# Tuning a minibinder against a ParE-like toxin

The target, a ParE-like toxin domain-containing protein from Xenorhabdus: MMICHSRTPEKIMSKAKMQLNRFKQGERISRKVKCTGKQKGAYSTLKINVGAFWRLLSRDAGKNWELMTHERYNKEILK

The starting binder, 75 residues long: MSQQQQQIEQQLKEAIARLLRRGLDEDVDDDETVDRAYNQLRRLIRMLIALNGEDVSEEAIDSYVERLTIEFASQ

Here is the predicted structure of the unmutated complex.
């Protein structure tokens, strides 16, 4: 399942849905993400690239995904 | 406001637009390529902020990056 901010452009939603379909088909397009101390127990955090400037982030091993800009993604994983 | 400054500003805006377009059109699964593009976008935006006479801060760059990323993809 994917959620996104209400202002996400349609092109980006379409690309994200394509990327999620690739993931569900078993393509190895996700990466494990090391979260900082703010996300204790985030051993199942994954990301998928949606072009260069958008990201899908999952905190539950790929069950639920949030679509966001690359800039917001960097803040969400806090380095 | 100089004619040269206006030309530089326009060149920066065009370079930013080209980078954002390529980032939409290319299917990029390689993190190194993605990170390079993101860092280049930030560099171009930093130059644009400075050219406009604004104080350059990480927060200002963050705001510009976020806004332009959304606006460009909305066109």
């Amino acid at each position: 399942m994917m959620i996104c901010h209400s202002r996400t452009p349609e092109k980006i939603m379409s690309k994200a849905k394509m990327q999620l379909n690739r993931f569900k088909q078993g393509e190895r397009i996700s990466r494990k993400v090391k979260c900082t101390g703010k996300q204790k127990g985030a051993y199942s955090t994954l990301k998928i690239n949606v072009g260069a400037f958008w990201r899908l982030l999952s905190r539950d091993a790929g069950k639920n995904w949030e679509l966001m800009t690359h800039e917001r993604y960097n803040k969400e994983i806090l380095k | 406001m100089s004619q040269q400054q206006q030309q530089i500003e326009q060149q920066l805006k065009e370079a930013i637009a080209r980078l954002l377009r390529r980032g939409l059109d290319e299917d990029v699964d390689d993190d190194e390529t993605v990170d390079r593009a993101y860092n280049q976008l930030r560099r171009l935006i930093r130059m644009l902020i400075a050219l406009n006479g604004e104080d350059v801060s990480e927060e200002a760059i963050d705001s510009y990056v976020e806004r332009l990323t959304i606006e460009f993809a909305s066109q």

The target's site combines a hydrophobic patch (Ala52, Phe53, Trp54), a basic flank (Lys15, Arg22, Arg31, Lys47) and a polar edge around Glu71. All structures and binding effects here are computed, not measured, and may be mistaken.

Each trial alters the best design so far, called the template. Swapped residues belong to the binder, and the partners they touch belong to the target.

## 1. L20A + V34I

Binder Leu20 rests on target Phe53, and Val34 on Ala52. Do these swaps weaken or strengthen binding?

Result: Predicted binding weakens. Ile34 adds contact with Asn49, but Ala20 hardly reaches Phe53, suggesting a cost to uncovering that ring.

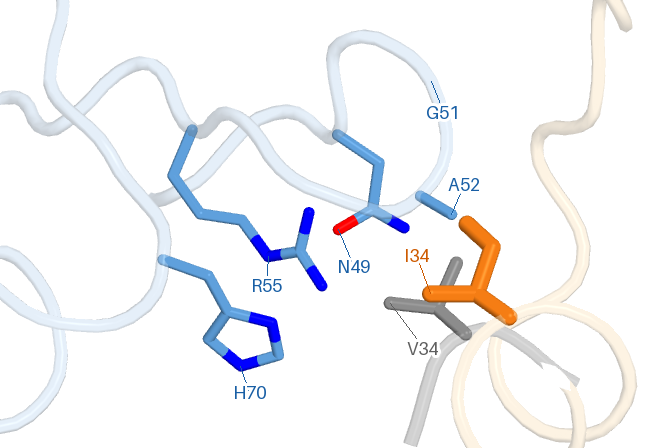
V34I, with the old side chain gray, the new orange, and target residues including Asn49 and Ala52 blue. Each close-up shows one of several predicted models, with close polar atoms joined by dashes; the discussion ignores those that don't recur across predictions.

## 2. D29R + D62N + E66D + A73I

Asp29 pairs with target Arg22, Asp62 neighbors Glu71, Glu66 hydrogen-bonds to Thr69, and Ala73 touches Pro9 and Ile12. What happens to the interaction?

Result: It loosens greatly in the model. Arg29 faces a like charge in target Arg22, and Ile73 loses Ile12. Either may contribute.

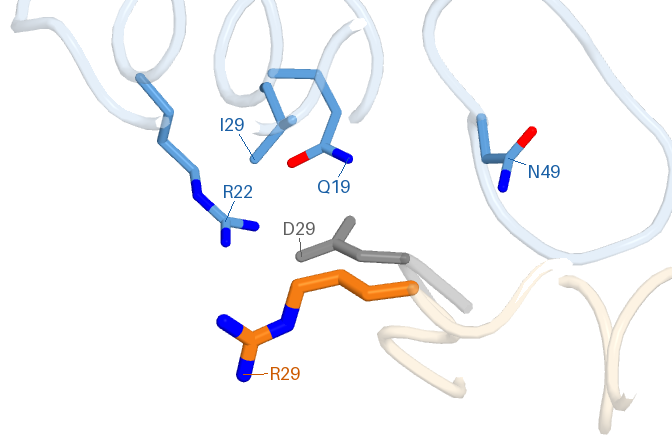
D29R near target Gln19 and Arg22.

## 3. Y38F + V65E

Tyr38 hydrogen-bonds to target Glu71 and Asn74, while Val65 grazes Glu71. Do these swaps make the binder stickier?

Result: No, it is predicted to be far less sticky. Lacking a hydroxyl, Phe38 loses both bonds. Glu65 brings an acid against target Glu71, probably adding to the cost.

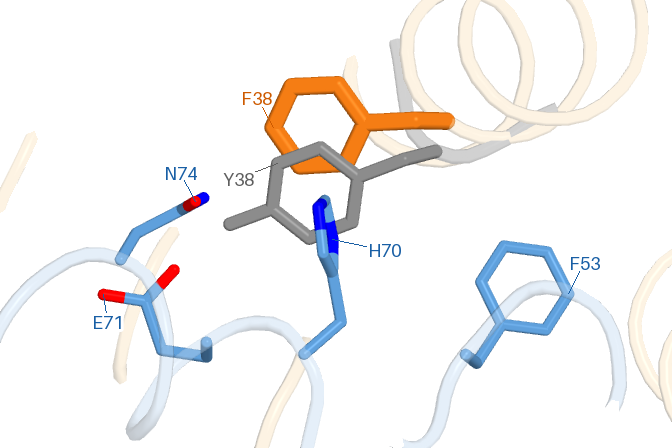
Y38F near target Glu71 and Asn74.

## 4. L20F + V34Q + L41V + T69A

Leu20 and Leu41 touch target Phe53, Val34 touches Ala52, and binder Thr69 meets target Trp54 and Thr69. Which way does affinity move?

Result: Predicted affinity rises, and this becomes the template. Gln34 hydrogen-bonds to the backbone of Gly51 and Ala52, which valine's side chain cannot do. Phe20 and Val41 still cover Phe53, and Ala69 keeps Trp54. No single swap can be credited.

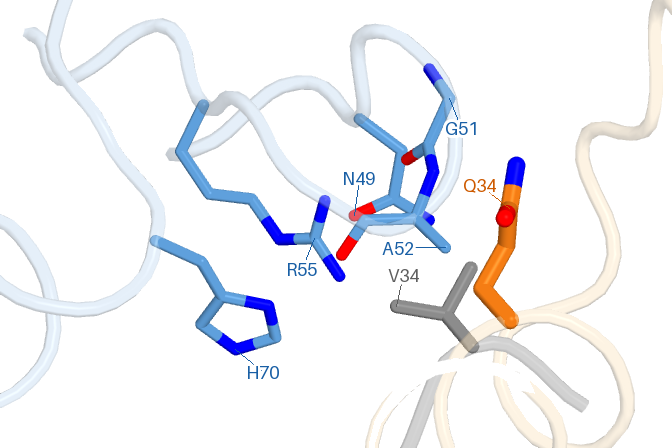
V34Q near target Gly51 and Ala52.

## 5. Y38Q + V41A + D62T + E66K

Tyr38 and Val41 share target Phe53, Asp62 touches Glu71, and Glu66 hydrogen-bonds to Thr69. Does binding weaken or strengthen?

Result: Computed binding weakens sharply. Gln38 finds new hydrogen bonds but leaves Glu71, Lys66 drops the Thr69 bond, and binder Arg42 loses its Glu71 salt bridge. The polar edge seems to matter.

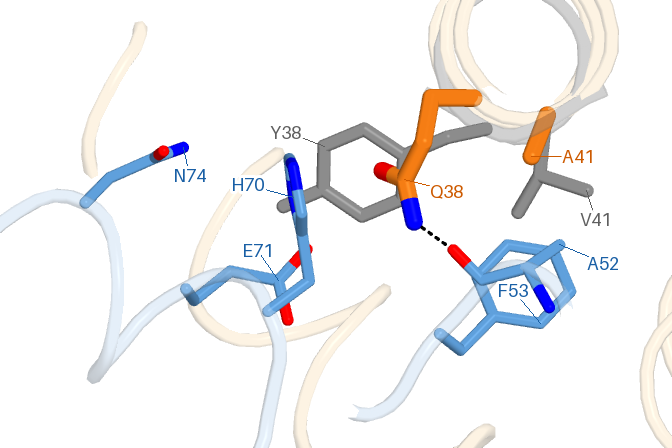
Y38Q + V41A near target Phe53 and His70.

## 6. D27W + Y38S

Loop residue Asp27 pairs with target Arg22, while Tyr38 spans Phe53, His70 and Glu71. What do these swaps do to the interaction?

Result: The modelled interaction loosens. Trp27 trades the salt bridge for contact with Lys15, Gln19 and Val50. Ser38 only hydrogen-bonds to His70, and is probably too small to replace the ring.

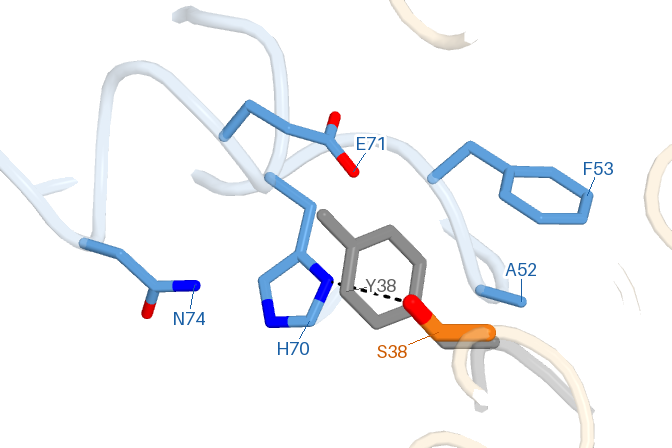
Y38S near target Phe53, His70 and Glu71.

## 7. L19W + L24W + A69E + S74Y

Leu19 grazes target Phe53, Leu24's backbone bonds to Lys15, Ala69 touches Trp54, and Ser74 brushes Pro9. Is this variant stickier?

Result: No, less sticky by prediction. Trp24 and Tyr74 gain packing, but Trp19 finds no lasting partner. Glu69 puts charge on the aromatic patch near target Glu71, a plausible penalty.

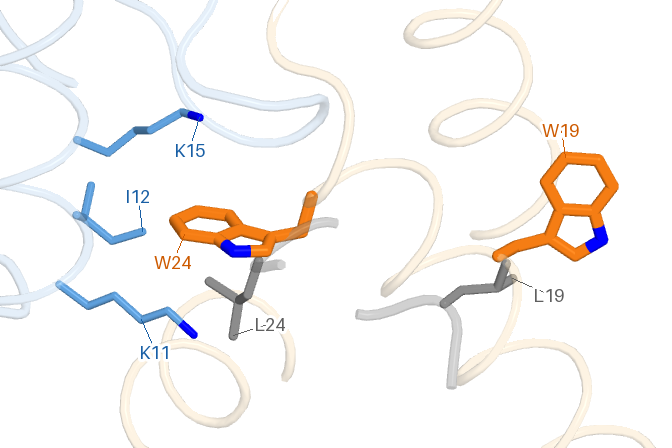
L24W + L19W with target Lys11, Ile12 and Lys15.

## 8. L19I + D29L

Leu19 skims target Phe53, and Asp29 engages Gln19, Arg22 and Ile29. Where does affinity go?

Result: Computed affinity stays about level, and the template is kept. Leu29 gives up those contacts, so they appear dispensable, though a new salt bridge from binder Asp35 to target Arg55 may compensate.

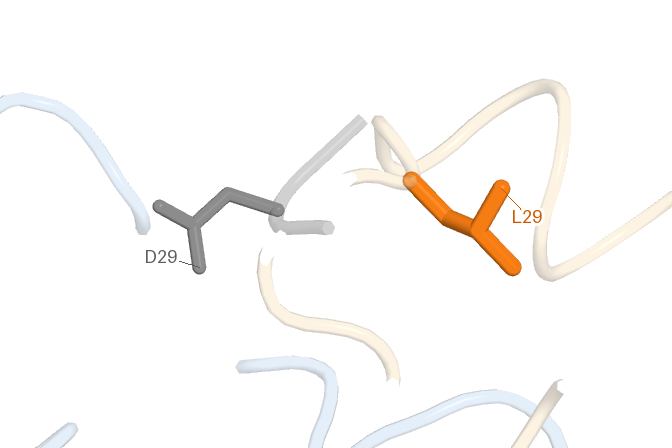
D29L, with the old binder overlaid on the new pose.

## 9. L19Y + F20N + A69K + I70K

Phe20 lies against target Phe53, which Leu19 grazes, while Ala69 and Ile70 cover Trp54. Is binding weakened or strengthened?

Result: Predicted binding weakens greatly. The binder cannot be placed reliably, so its contacts are unknown. Polar and charged side chains probably suit the aromatic patch poorly.

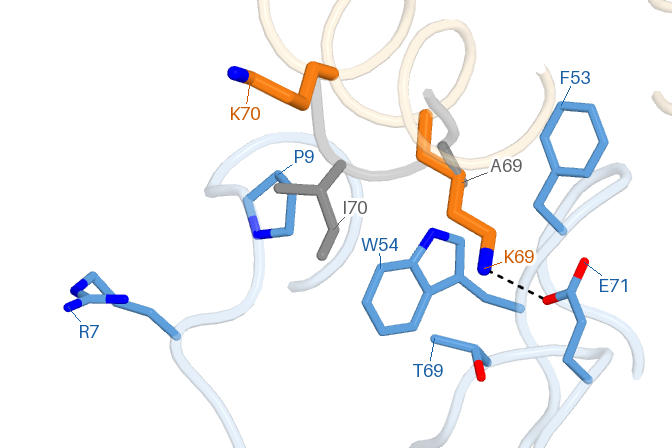
A69K + I70K with target Phe53 and Trp54.

## 10. L19T + D27E + Y38F + E66D

Leu19 brushes target Phe53, Asp27 pairs with Arg22, and Tyr38 and Glu66 hydrogen-bond to Glu71 and Thr69 respectively. How does the interaction respond?

Result: It loosens markedly in the model. Asp66 keeps its bond, but Glu27 disengages, and Phe38 retains packing without the Glu71 bond. These polar contacts may demand precise side chains.

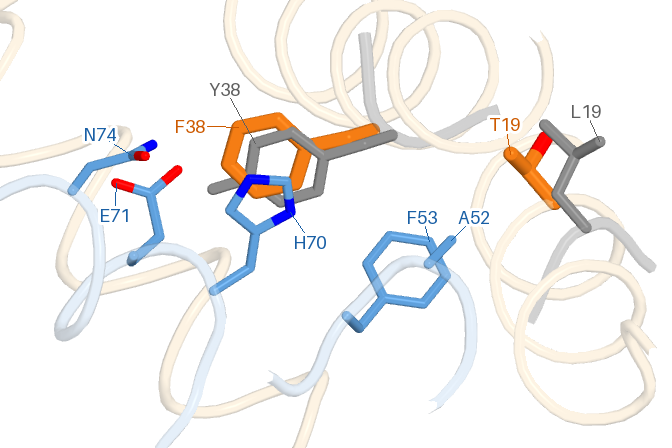
Y38F + L19T with target Phe53 and Glu71.

## 11. L24Y + V41M + D62N + A69L

Leu24's backbone bonds to target Lys15, Val41 meets Phe53, Asp62 meets Glu71, and Ala69 meets Trp54. Does the binder get stickier?

Result: No, it is expected to be much less sticky. No dependable arrangement emerges, so crowding by the larger side chains is only a guess.

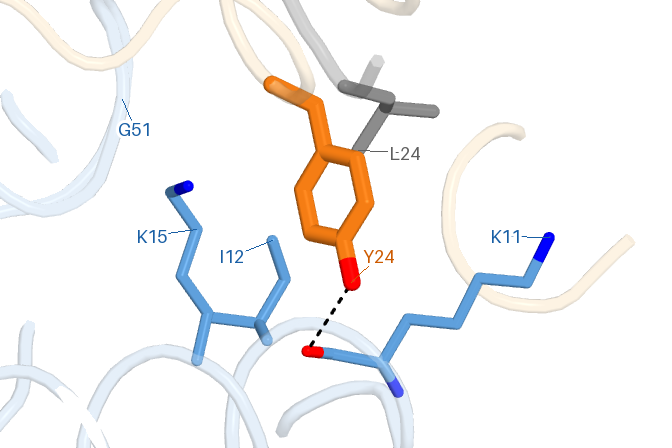
L24Y with target Lys11, Ile12 and Lys15.

## 12. Q34R + E66K

Gln34 bonds to the target backbone at Gly51 and Ala52, and Glu66 bonds to Thr69. Which direction does affinity take?

Result: Predicted affinity falls steeply, leaving the binder's placement uncertain. Added positive charge may be unwelcome on this largely basic target.

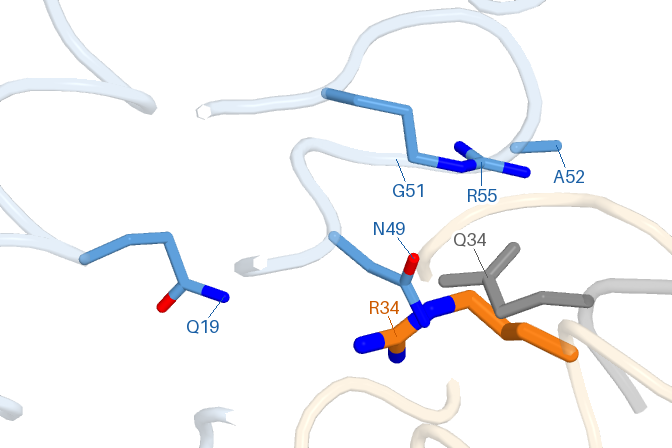
Q34R with target Gly51, Ala52 and Arg55.

## 13. F20E + Q34N

Phe20 covers target Phe53, and Gln34 reaches Gly51 and Ala52. Do the swaps weaken or strengthen binding?

Result: Modelled binding weakens greatly. Glu20 leaves Phe53 for Gly51 and Ala52, while the shorter Asn34 merely grazes Asn49. Lost hydrophobic cover is again a likely cost.

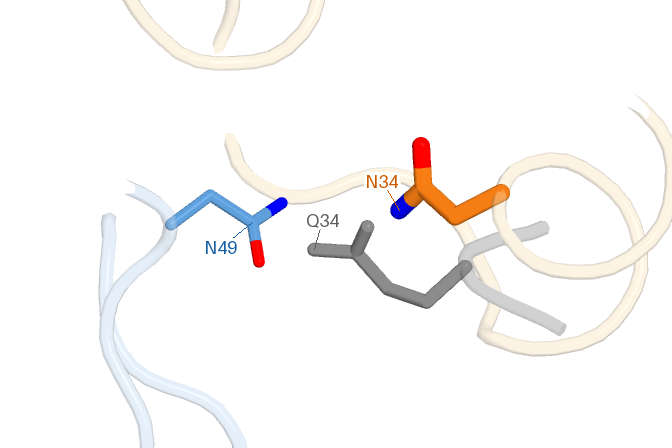
Q34N near target Asn49, with the old binder overlaid on the new pose.

## 14. G23D + D31E

Gly23 has no stable partner, while Asp31 pairs with target Arg31 and Lys47 and hydrogen-bonds to Asn49. What becomes of the interaction?

Result: The predicted interaction tightens, and this becomes the template. Asp23 lies along Gly51, Ala52 and Phe53, hydrogen-bonding to Ala52's backbone. Glu31 concentrates on Arg31. Filling the space beside glycine may help, though neither swap is tested alone.

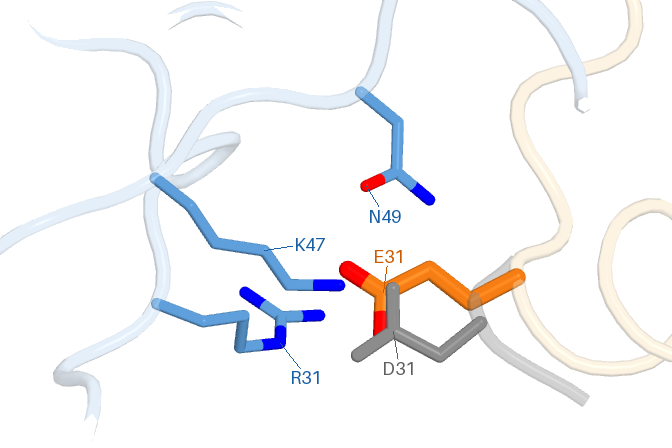
D31E near target Arg31, Lys47 and Asn49.

## 15. D23N + D27Q + V65K + E66Q

Asp23 bonds to target Ala52, Asp27 now pairs with Lys15, Val65 touches Phe53 and Glu71, and Glu66 bonds to Thr69. Is this binder stickier?

Result: No, it is computed to be far less sticky. Asn23 keeps its bond, but Gln27 and Gln66 lose theirs. Lys65 leaves Phe53 and pairs with Glu71 as binder Arg42 lets go, so the new salt bridge probably adds little.

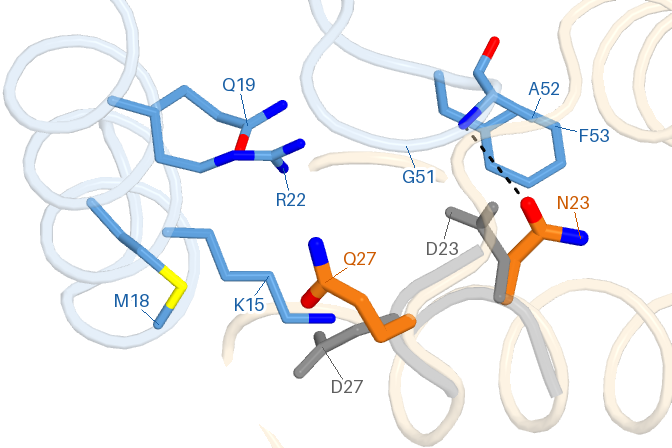
D23N + D27Q near target Lys15, Met18 and Ala52.

## 16. D23L + E31Y + Q34E + D62Y

Asp23 bonds to target Ala52, Glu31 pairs with Arg31, Gln34 bonds to Asn49, and Asp62 touches Glu71. Which way does affinity shift?

Result: Far downward, by prediction. Both tyrosines add contacts and Glu34 keeps Asn49, but the Ala52 bond and Arg31 salt bridge vanish. Extra bulk apparently cannot replace them.

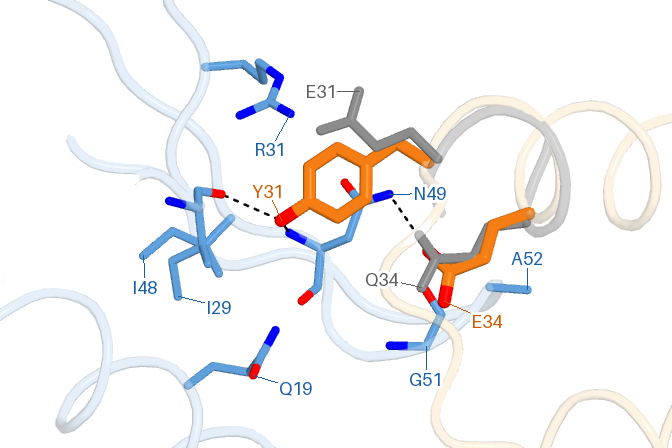
E31Y + Q34E near target Ile29, Arg31 and Asn49.

## 17. Q34V + S74A

Gln34 bonds to target Asn49 and rests on Gly51 and Ala52, while Ser74 skims Pro9. Does binding weaken or strengthen?

Result: Neither; predicted binding is about steady, and the template stays. Val34 keeps the packing, Ala74 settles on Pro9, and binder Glu31 picks up Asn49 and Lys47, perhaps offsetting the lost bond.

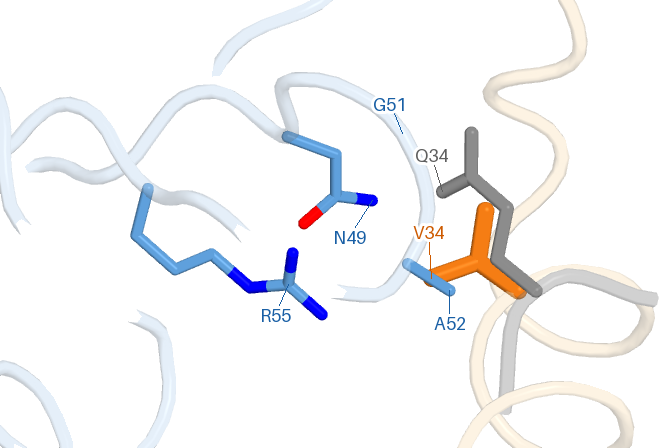
Q34V near target Asn49, Gly51 and Ala52.

## What the target wants

The best design comes from trial 14. It carries L20F + G23D + D31E + V34Q + L41V + T69A and is predicted to bind far better than the start, with a confidently modelled interface.

Its sequence: MSQQQQQIEQQLKEAIARLFRRDLDEDVDDEETQDRAYNQVRRLIRMLIALNGEDVSEEAIDSYVERLAIEFASQ

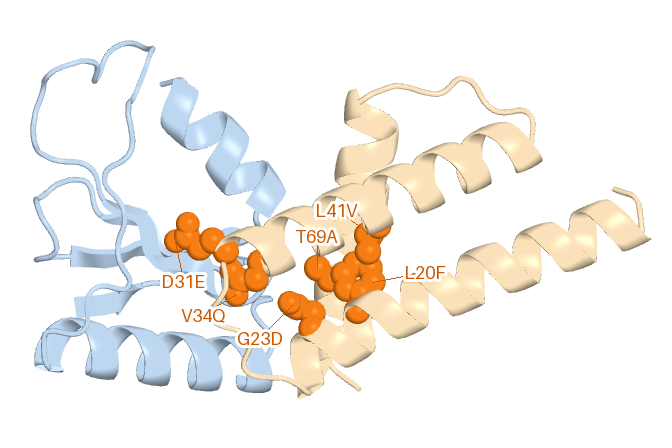
The final complex, with the target pale blue, the binder pale orange and changed side chains as orange spheres.

Because swaps always come in groups, lessons about single positions are inferences. The predictions favor hydrophobic cover for target Phe53 from binder Phe20, Val41 and Val65, and for target Trp54 from Ala69 and Ile70.

Around that core, they favor hydrogen bonds from binder Asp23 to Ala52's backbone, Tyr38 to Glu71, and Glu66 to Thr69. Salt bridges join binder Asp27, Glu31 and Arg42 to target Lys15, Arg31 and Glu71 respectively. Binder position 34 accepts glutamine or valine, and position 29 tolerates leucine.

The predictions disfavor small or polar residues at binder position 20, charge against the aromatic patch, and added lysine or arginine. Every variant replacing binder Tyr38, Asp62 or Glu66 also fares worse, so all three are best kept, even though the two acids sit near target Glu71.